A tyrosine in a loop, with a ring to pack against and a hydroxyl able to form hydrogen bonds, marked the binding site on the target, a DNA-binding response regulator of the OmpR family from Mucilaginibacter.

The target sequence was: MARNILIIEDDAEILRVLETVLTFHDFEVTGLDRTDDIIGAVKAYNPDLVLTDYMLPGLNGGRICQLIKGNEDTRHIPVILISAYHEQAIALVNFGYDAFVPKPFDINRLVKTINRFLN

The starting design, a minibinder of 72 residues, was: MSEEMKTPSSILKEAGEILIEAEKKGKLTEEMKKIAAKILEIITLFNELNPEEKKKEIEELKKLLEELRKLQ

Backbone model:
């Protein structure tokens, strides 16, 4: 089965890199630069995993995590938070993400982290 | 990043740096963590606020950051 990843990242260069790398690793990828309705996006794209930045226009990545995990139909979907902000600060609020990846990120480490949830 | 998010972004970055430095020195307190958590909670919801609420929360974020600075 195809493994679908929804990426929410407002930096076009970072999004392009993520799309390229993950497609090379045989993932199906949908990239958004923002969303105001994450539940609607999840229902439209049916992802197996969500990658989100924290600081976004529209819904913030912390809110994206909370909304996905708070909805009965979507809470099973792993959410990886990618952030330039220090993990110790981000972790002070329980957003519910399944993994944290710091920016700048190591491509191989990111792919490993994704595979931990999809394999 | 929108212009409206530049101040919250820089405040969150500095708050994180303060926490990391305090932890390295063995001086990270529960009070510091509570202040930083309030900063993070405000920033998480910031884009959902109306313009008057955004102005009000920017001032609160500045106050919270200053409180955190005094504790380091």
């Amino acid at each position: 089965m195809a493994r679908n990843i929804l990426i929410i990242e407002d930096d076009a260069e970072i999004l392009r890199v993520l799309e390229t790398v993950l497609t090379f690793h045989d993932f199906e990828v949908t990239g958004l630069d923002r969303t105001d309705d994450i539940i609607g996006a999840v229902k439209a794209y049916n992802p197996d995993l969500v990658l989100t930045d924290y600081m976004l226009p529209g819904l913030n990545g912390g809110r994206i995590c909370q909304l996905i995990k708070g909805n009965e139909d979507t809470r099973h979907i792993p959410v990886i938070l990618i952030s330039a902000y220090h993990e110790q600060a981000i972790a002070l609020v329980n957003f519910g993400y399944d993994a944290f990846v710091p920016k700048p990120f190591d491509i191989n480490r990111l792919v490993k982290t994704i595979n931990r949830f999809l394999n | 990043m929108s212009e409206e998010m530049k101040t919250p972004s820089s405040i969150l970055k500095e708050a994180g740096e303060i926490l990391i430095e305090a932890e390295k020195k063995g001086k990270l307190t529960e009070e510091m963590k509570k202040i930083a958590a309030k900063i993070l909670e405000i920033i998480t919801l910031f884009n959902e606020l109306n313009p008057e609420e955004k102005k009000k929360e920017i001032e609160e974020l500045k106050k919270l950051l200053e409180e955190l600075r005094k504790l380091q």

That tyrosine, target Y54, met both of the binder's first two helices. Helix 1 also lay against target M55, Y85, H86 and Q88. Helix 2 ran from a nonpolar patch at target I90, L92, V93 and F95 to the stretch between target L56 and R63.

All structures and effects on binding described here were computed by a predictive model, and none was measured at the bench. Each step made one mutation in the template, the best binder up to that point.

## Step 1: E48N

E48N was expected to hurt binding severely and was dropped. In helix 2, E48 had rested against target L59 and formed a salt bridge with target R63. Asparagine is shorter and uncharged, so loss of that ion pair was the likely cause, although the variant could not be placed reliably on the target.

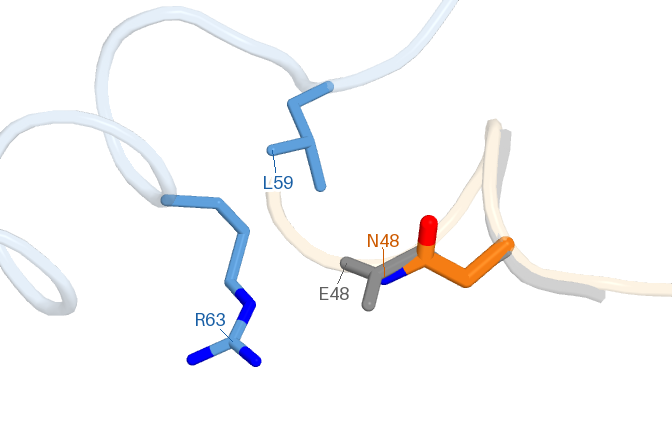
E48N is laid onto the earlier pose beside target L59 and R63, with the old side chain gray, the new one orange and target residues blue. Here and below, any dashes link polar atoms that lie close in one sampled model; the discussion ignores those that don't recur across predictions.

## Step 2: M1N

Predicted affinity rose with M1N, and the variant became the template. The binder's terminal methionine had only grazed target D10 and M55, and the asparagine kept no lasting contact. Elsewhere, binder A36 came to rest on target Y85. A polar residue may suit an exposed chain end, but the contacts gave no clear explanation.

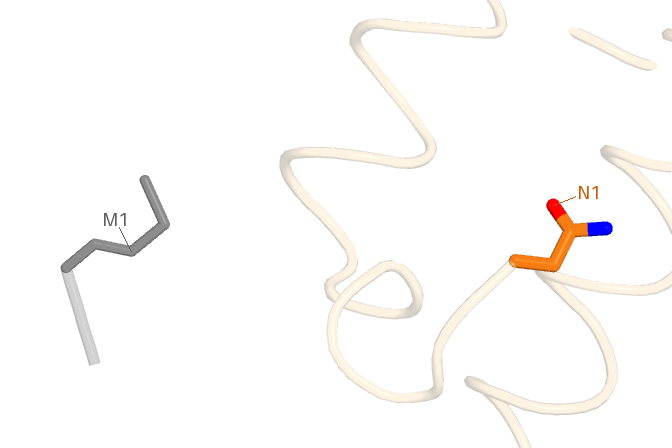
M1N is shown with the old binder laid onto the new pose and no target residue near enough to draw.

## Step 3: L40V

L40V raised predicted affinity sharply and was carried forward. Like leucine, valine at this helix 2 position made a backbone hydrogen bond to target Y54 and touched I90, V93 and F95, but it traded packing on target Y54 and Y85 for A89. Helix 1 changed partners too, with binder L12, K13 and L19 now meeting target E87, H86 and A89, respectively. The shorter side chain may have let both helices settle more comfortably.

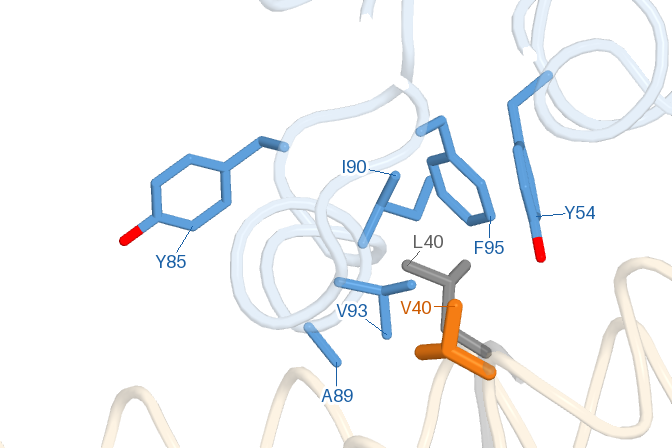
L40V is shown among target Y54, Y85, A89, I90, V93 and F95.

## Step 4: A37S

A37S left predicted affinity about level, so the template stood. Alanine and serine alike only brushed target L92 and V93 from helix 2. A small hydroxyl apparently fitted here without finding anything useful to do.

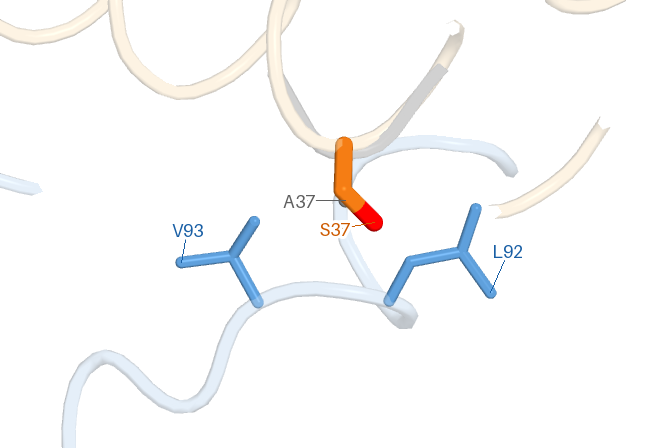
A37S is shown beside target L92 and V93.

## Step 5: L19I

L19I was expected neither to help nor to hurt, and was not kept. In helix 1, L19 had leaned on target A89, whereas isoleucine, which branches closer to the backbone, held no consistent contact. That small nonpolar contact seemed to be worth little.

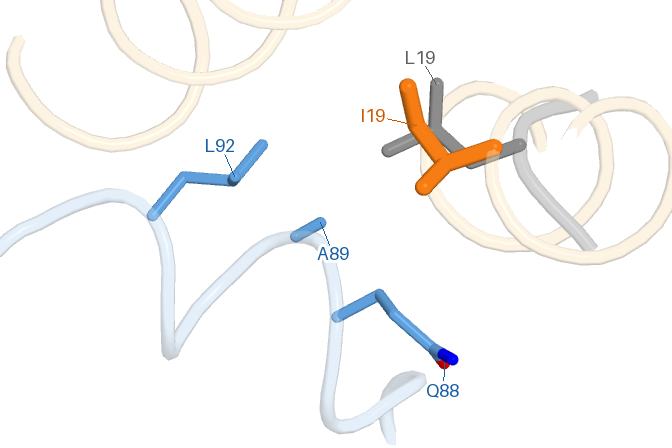
L19I is shown near target Q88, A89 and L92.

## Step 6: A37D

With A37D, predicted affinity fell steeply, and alanine stayed. Aspartate still only skimmed target L92 and V93, but binder E41 lost its contact with V93. Since serine had been tolerated, charge was the probable difficulty: a carboxylate beside nonpolar side chains gives up some water without gaining a partner.

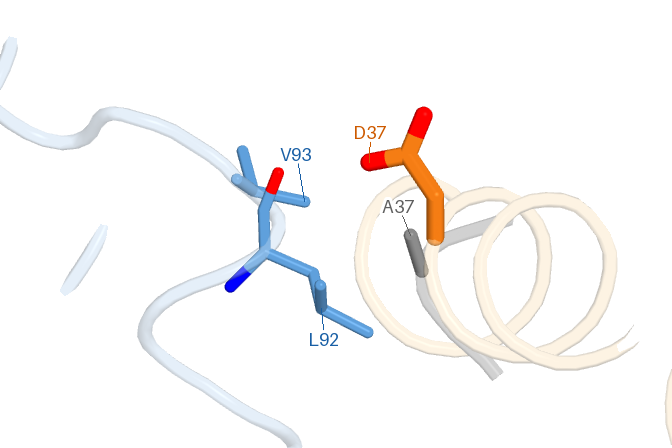
A37D is shown beside target L92 and V93.

## Step 7: K33W

K33W brought a large fall in predicted affinity and was discarded. In helix 2, K33 had lain against target L92. Tryptophan instead hydrogen-bonded to target Y54 and packed against Y54, Y85, A89, I90, V93 and F95, with the binder in a different pose. The indole took over much of the patch that binder V40 had used, and its new contacts presumably could not repay the loss of the original arrangement.

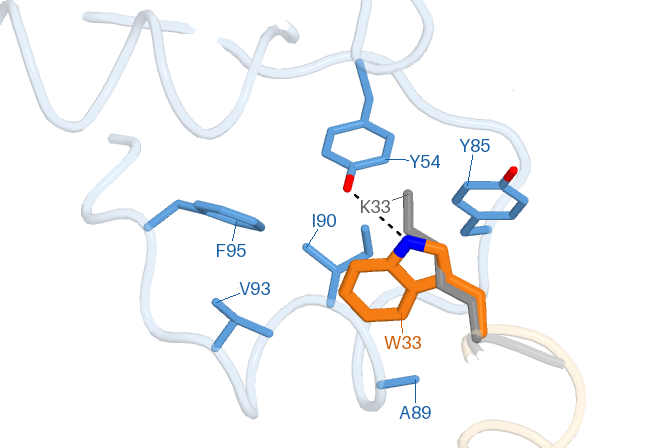
K33W is shown among target Y54, Y85, A89, I90, V93 and F95, with the old binder laid onto the new pose.

## Step 8: S9L

S9L was expected to hurt, so serine remained. In this template S9, in helix 1, had scarcely reached target M55, while leucine packed against both M55 and Y85. Binder L12 moved from target M55 and E87 to Y85, and binder K13 left target H86. The larger residue may have made its contacts at its neighbours' expense.

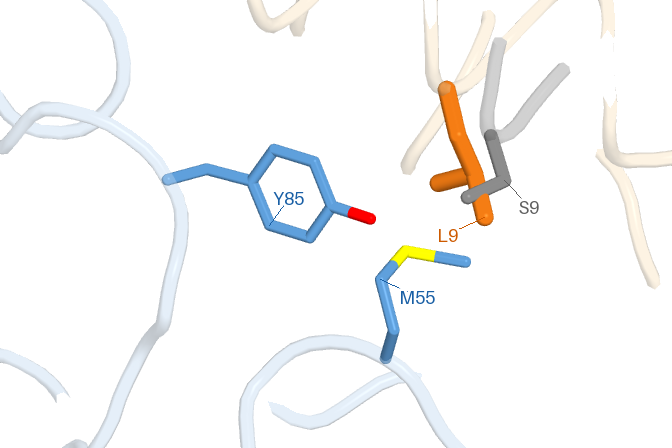
S9L is shown with target M55 and Y85.

## Step 9: K13R

K13R made no appreciable difference to predicted affinity, and the template kept lysine. Arginine preserved the packing of this helix 1 position on target H86 and added a hydrogen bond to it. Such bonds at a surface compete with water, which may be why this one brought no gain.

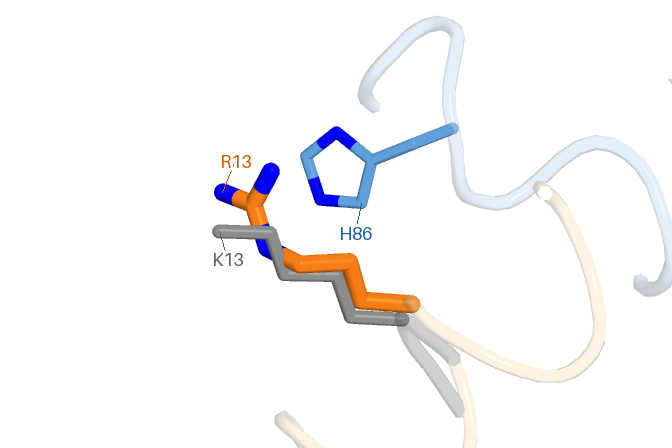
K13R is shown beside target H86.

## Step 10: T44L

Predicted affinity fell with T44L, which was set aside. From helix 2, T44 had hydrogen-bonded to target Y54 while fitting against N60, G62, R63 and F95. Leucine retained the last three but lost N60 and the hydrogen bond, and binder S9, L12 and K13 took up contacts with target Y85. Extra nonpolar surface seemed a poor substitute for a compact side chain with a hydroxyl.

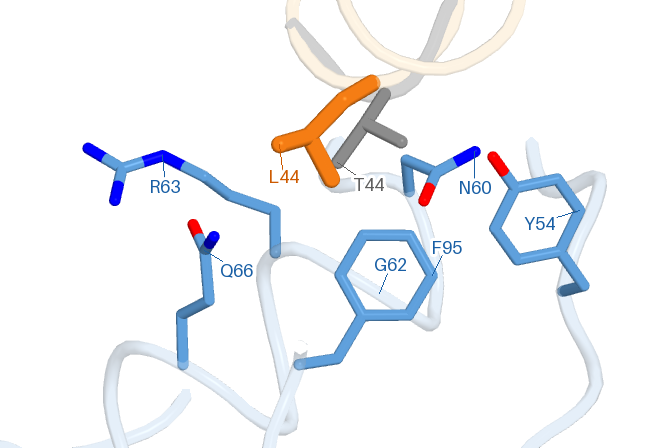
T44L is shown among target Y54, N60, G62, R63, Q66 and F95.

## Step 11: E41R

After E41R, predicted affinity held steady and the template was unchanged. Both residues lay against target V93 from helix 2. Indifference to a reversal of charge suggested that the contact relied on the carbon stem the two side chains share.

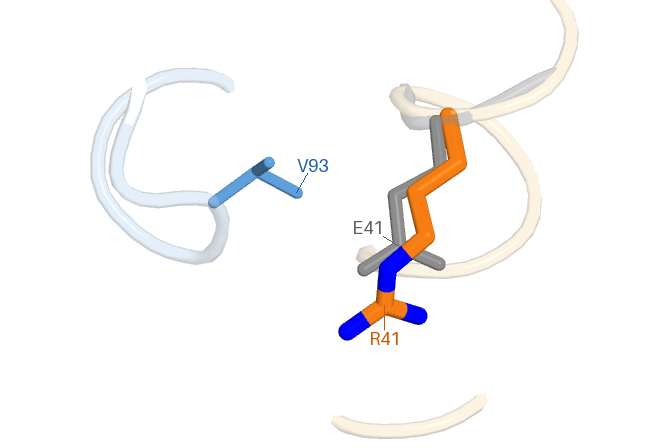
E41R is shown beside target V93.

## Step 12: I20V

I20V was expected to help, and it entered the template. In helix 1, isoleucine had touched target Y85 and Q88, whereas valine touched H86 and Q88. Target Y85 gained a hydrogen bond from binder S9 and packing from binder L12, and binder M5 met target M55. In exchange, L12 left target M55 and E87, and binder K13 left target H86. Removing one methyl group appeared to reseat the helix, so the benefit may have arisen well away from the mutation.

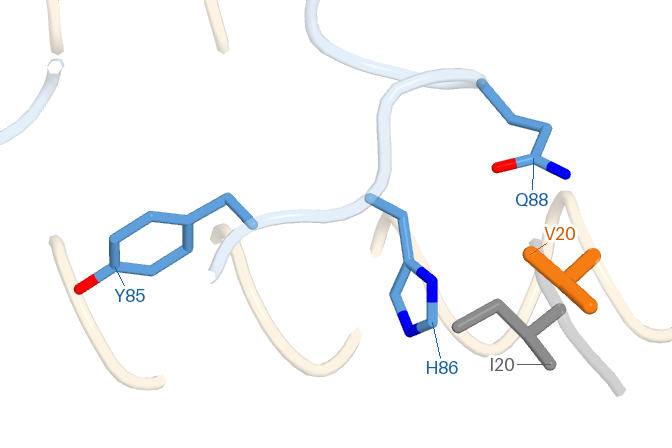
I20V is shown with target Y85, H86 and Q88.

## Step 13: L19F

L19F lowered predicted affinity and was not adopted. Leucine now lay on target Q88 and A89, while phenylalanine reached Q88 and L92. Binder V40 shifted from target A89 to I90, and the hydrogen bond between binder S9 and target Y85 disappeared. Because isoleucine had earlier given up A89 at no evident cost, disturbance by the bulky ring was the likelier cause.

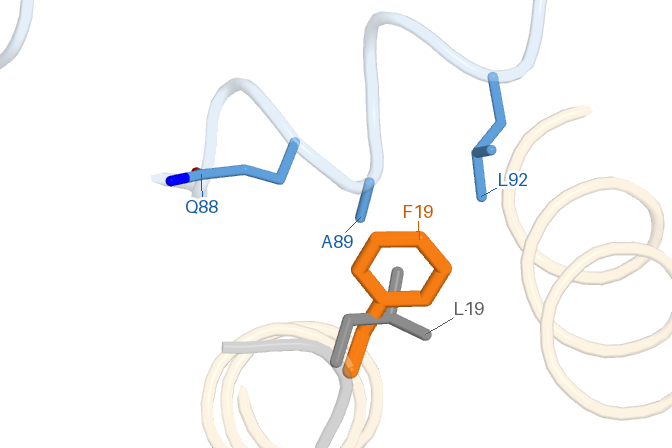
L19F is shown near target Q88, A89 and L92.

## Step 14: T44H

T44H was expected to hurt greatly, and threonine was retained. Histidine formed a hydrogen bond to target Q66, and both it and binder I43 made backbone hydrogen bonds to target N60. Target Y54, however, lost its hydrogen bonds to binder positions 44 and 40. As with leucine, a larger residue had loosened the hold on the tyrosine, and bonds made elsewhere apparently could not compensate.

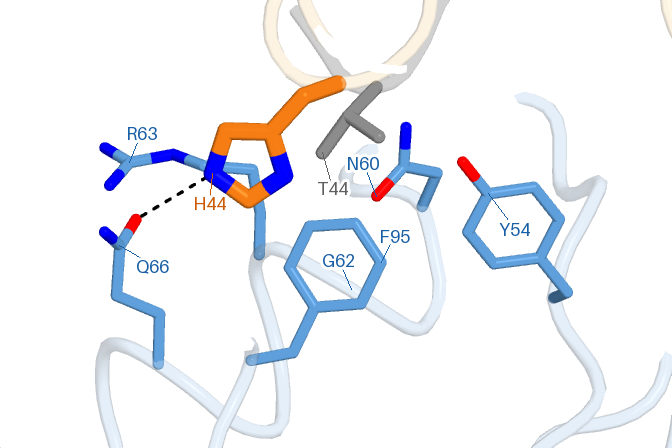
T44H is shown among target Y54, N60, G62, R63, Q66 and F95.

## Step 15: V40L

Restoring leucine with V40L made predicted affinity fall, so valine stayed. Leucine packed against target Y54 and I90 but lost A89 and the backbone hydrogen bond to Y54, while binder L19 parted from target Q88. Leucine had been the poorer choice in step 3 even with that bond intact, so its size and shape better explained the two results.

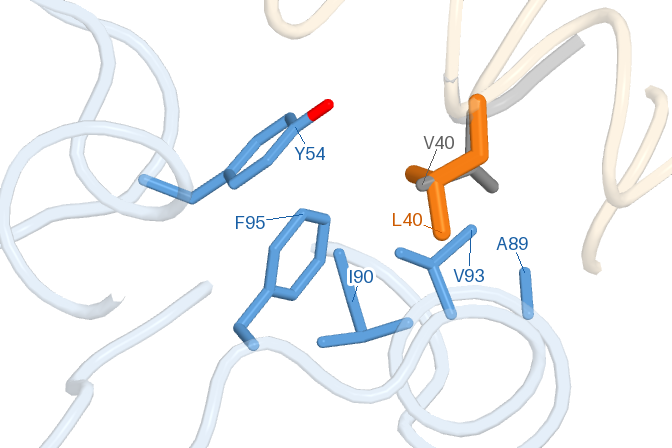
V40L is shown among target Y54, A89, I90, V93 and F95.

## Step 16: L45F

L45F was predicted to be roughly neutral for binding and was passed over. Either side chain rested on target R63 from helix 2. An aromatic ring can interact favorably with arginine, but here it seemed to offer no more than leucine did.

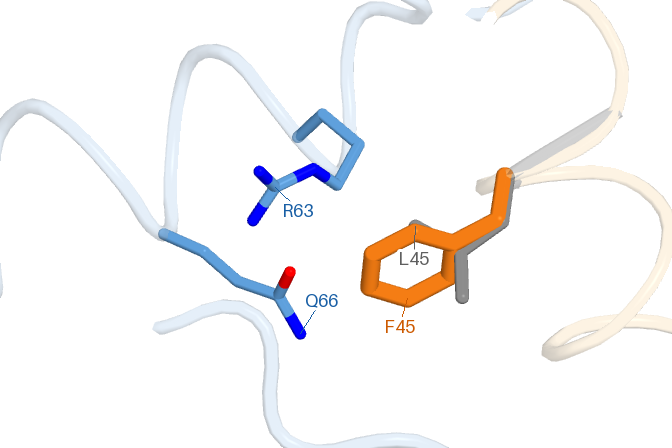
L45F is shown with target R63 and Q66.

## Step 17: E17R

Predicted affinity hardly moved with E17R, and glutamate remained. Both residues made only glancing contact with target H86, although binder S9 gained some packing on target Y85. This helix 1 position probably lay too near the rim for its charge to matter.

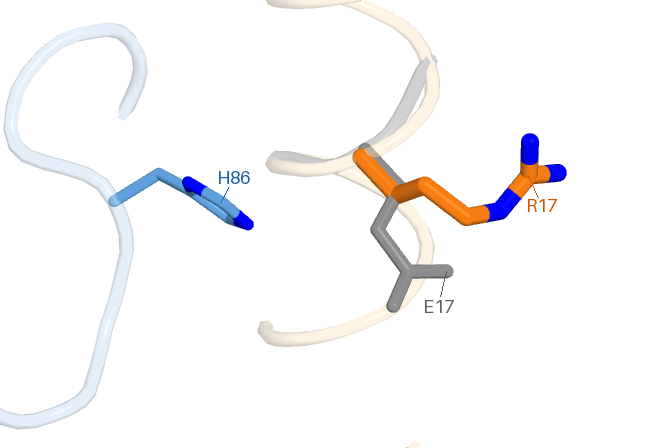
E17R is shown beside target H86.

## Step 18: G16T

G16T was expected to hurt and was left out. Glycine in helix 1 had just reached target H86 and A89, and threonine packed against both. Target Q88 gained a hydrogen bond from binder E23 but lost its packing with binder L19 and V20. The added side chain may have acted as a wedge where glycine allowed a close approach.

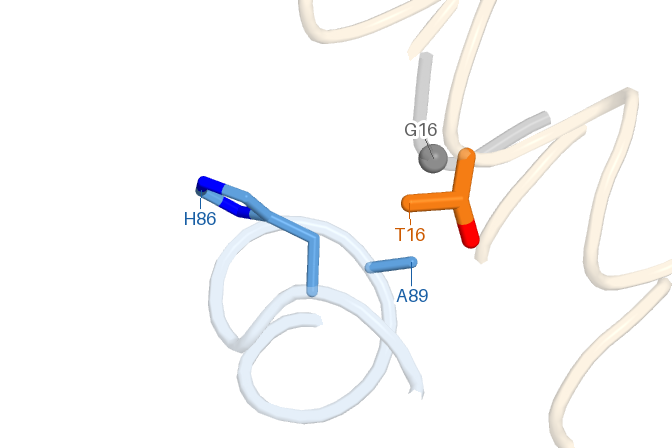
G16T is shown with target H86 and A89.

## Step 19: N47H

N47H left predicted affinity much as it was, and the template kept asparagine. From helix 2, N47 had hydrogen-bonded to the backbone of target L56 and G58, whereas histidine simply lay against G58. The contacts did not explain why losing those bonds cost so little.

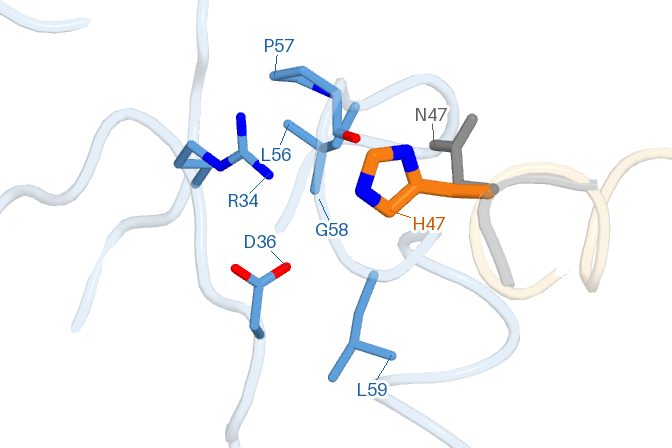
N47H is shown near target L56, P57, G58 and L59.

## The resulting design

The best design was the template from step 12, which carried M1N, L40V and I20V. Its predicted affinity was far above that of the start, and its interface was modelled with confidence.

Its sequence was: NSEEMKTPSSILKEAGEILVEAEKKGKLTEEMKKIAAKIVEIITLFNELNPEEKKKEIEELKKLLEELRKLQ

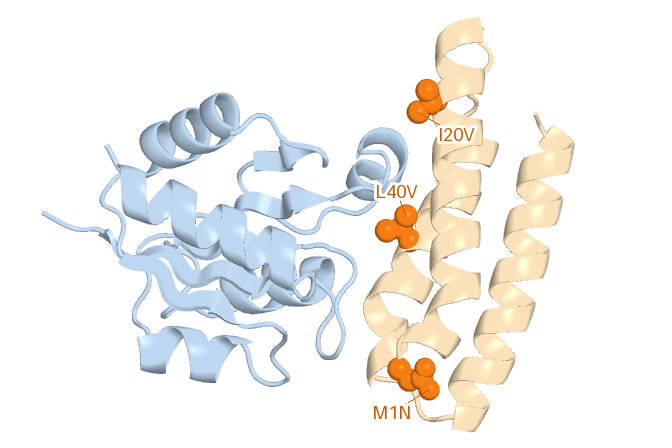
The whole final complex is shown with the target pale blue, the binder pale orange and the side chains that differ from the start as orange spheres.

## What the predictions favored

Helix 2 appeared to carry the interface through three binder positions. The predictions favored a compact nonpolar valine at 40 against target A89, V93 and F95, a threonine at 44 hydrogen-bonded to target Y54, and a glutamate at 48 paired with target R63. Along helix 1, facing target Y85 to A89, they favored modest size: serine at 9, glycine at 16, leucine or isoleucine at 19, and valine at 20. Binder positions 13, 17, 41, 45 and 47 each tolerated the one replacement tried, and asparagine was preferred to methionine at position 1.

The changes to avoid in the binder were a negative charge at 37 beside the target's nonpolar patch, tryptophan at 33, a short neutral residue at 48, and added bulk at 9, 16, 19, 40 or 44. Larger side chains often made new contacts while displacing existing ones, and the predictions favored residues small enough to let both helices lie against the target together.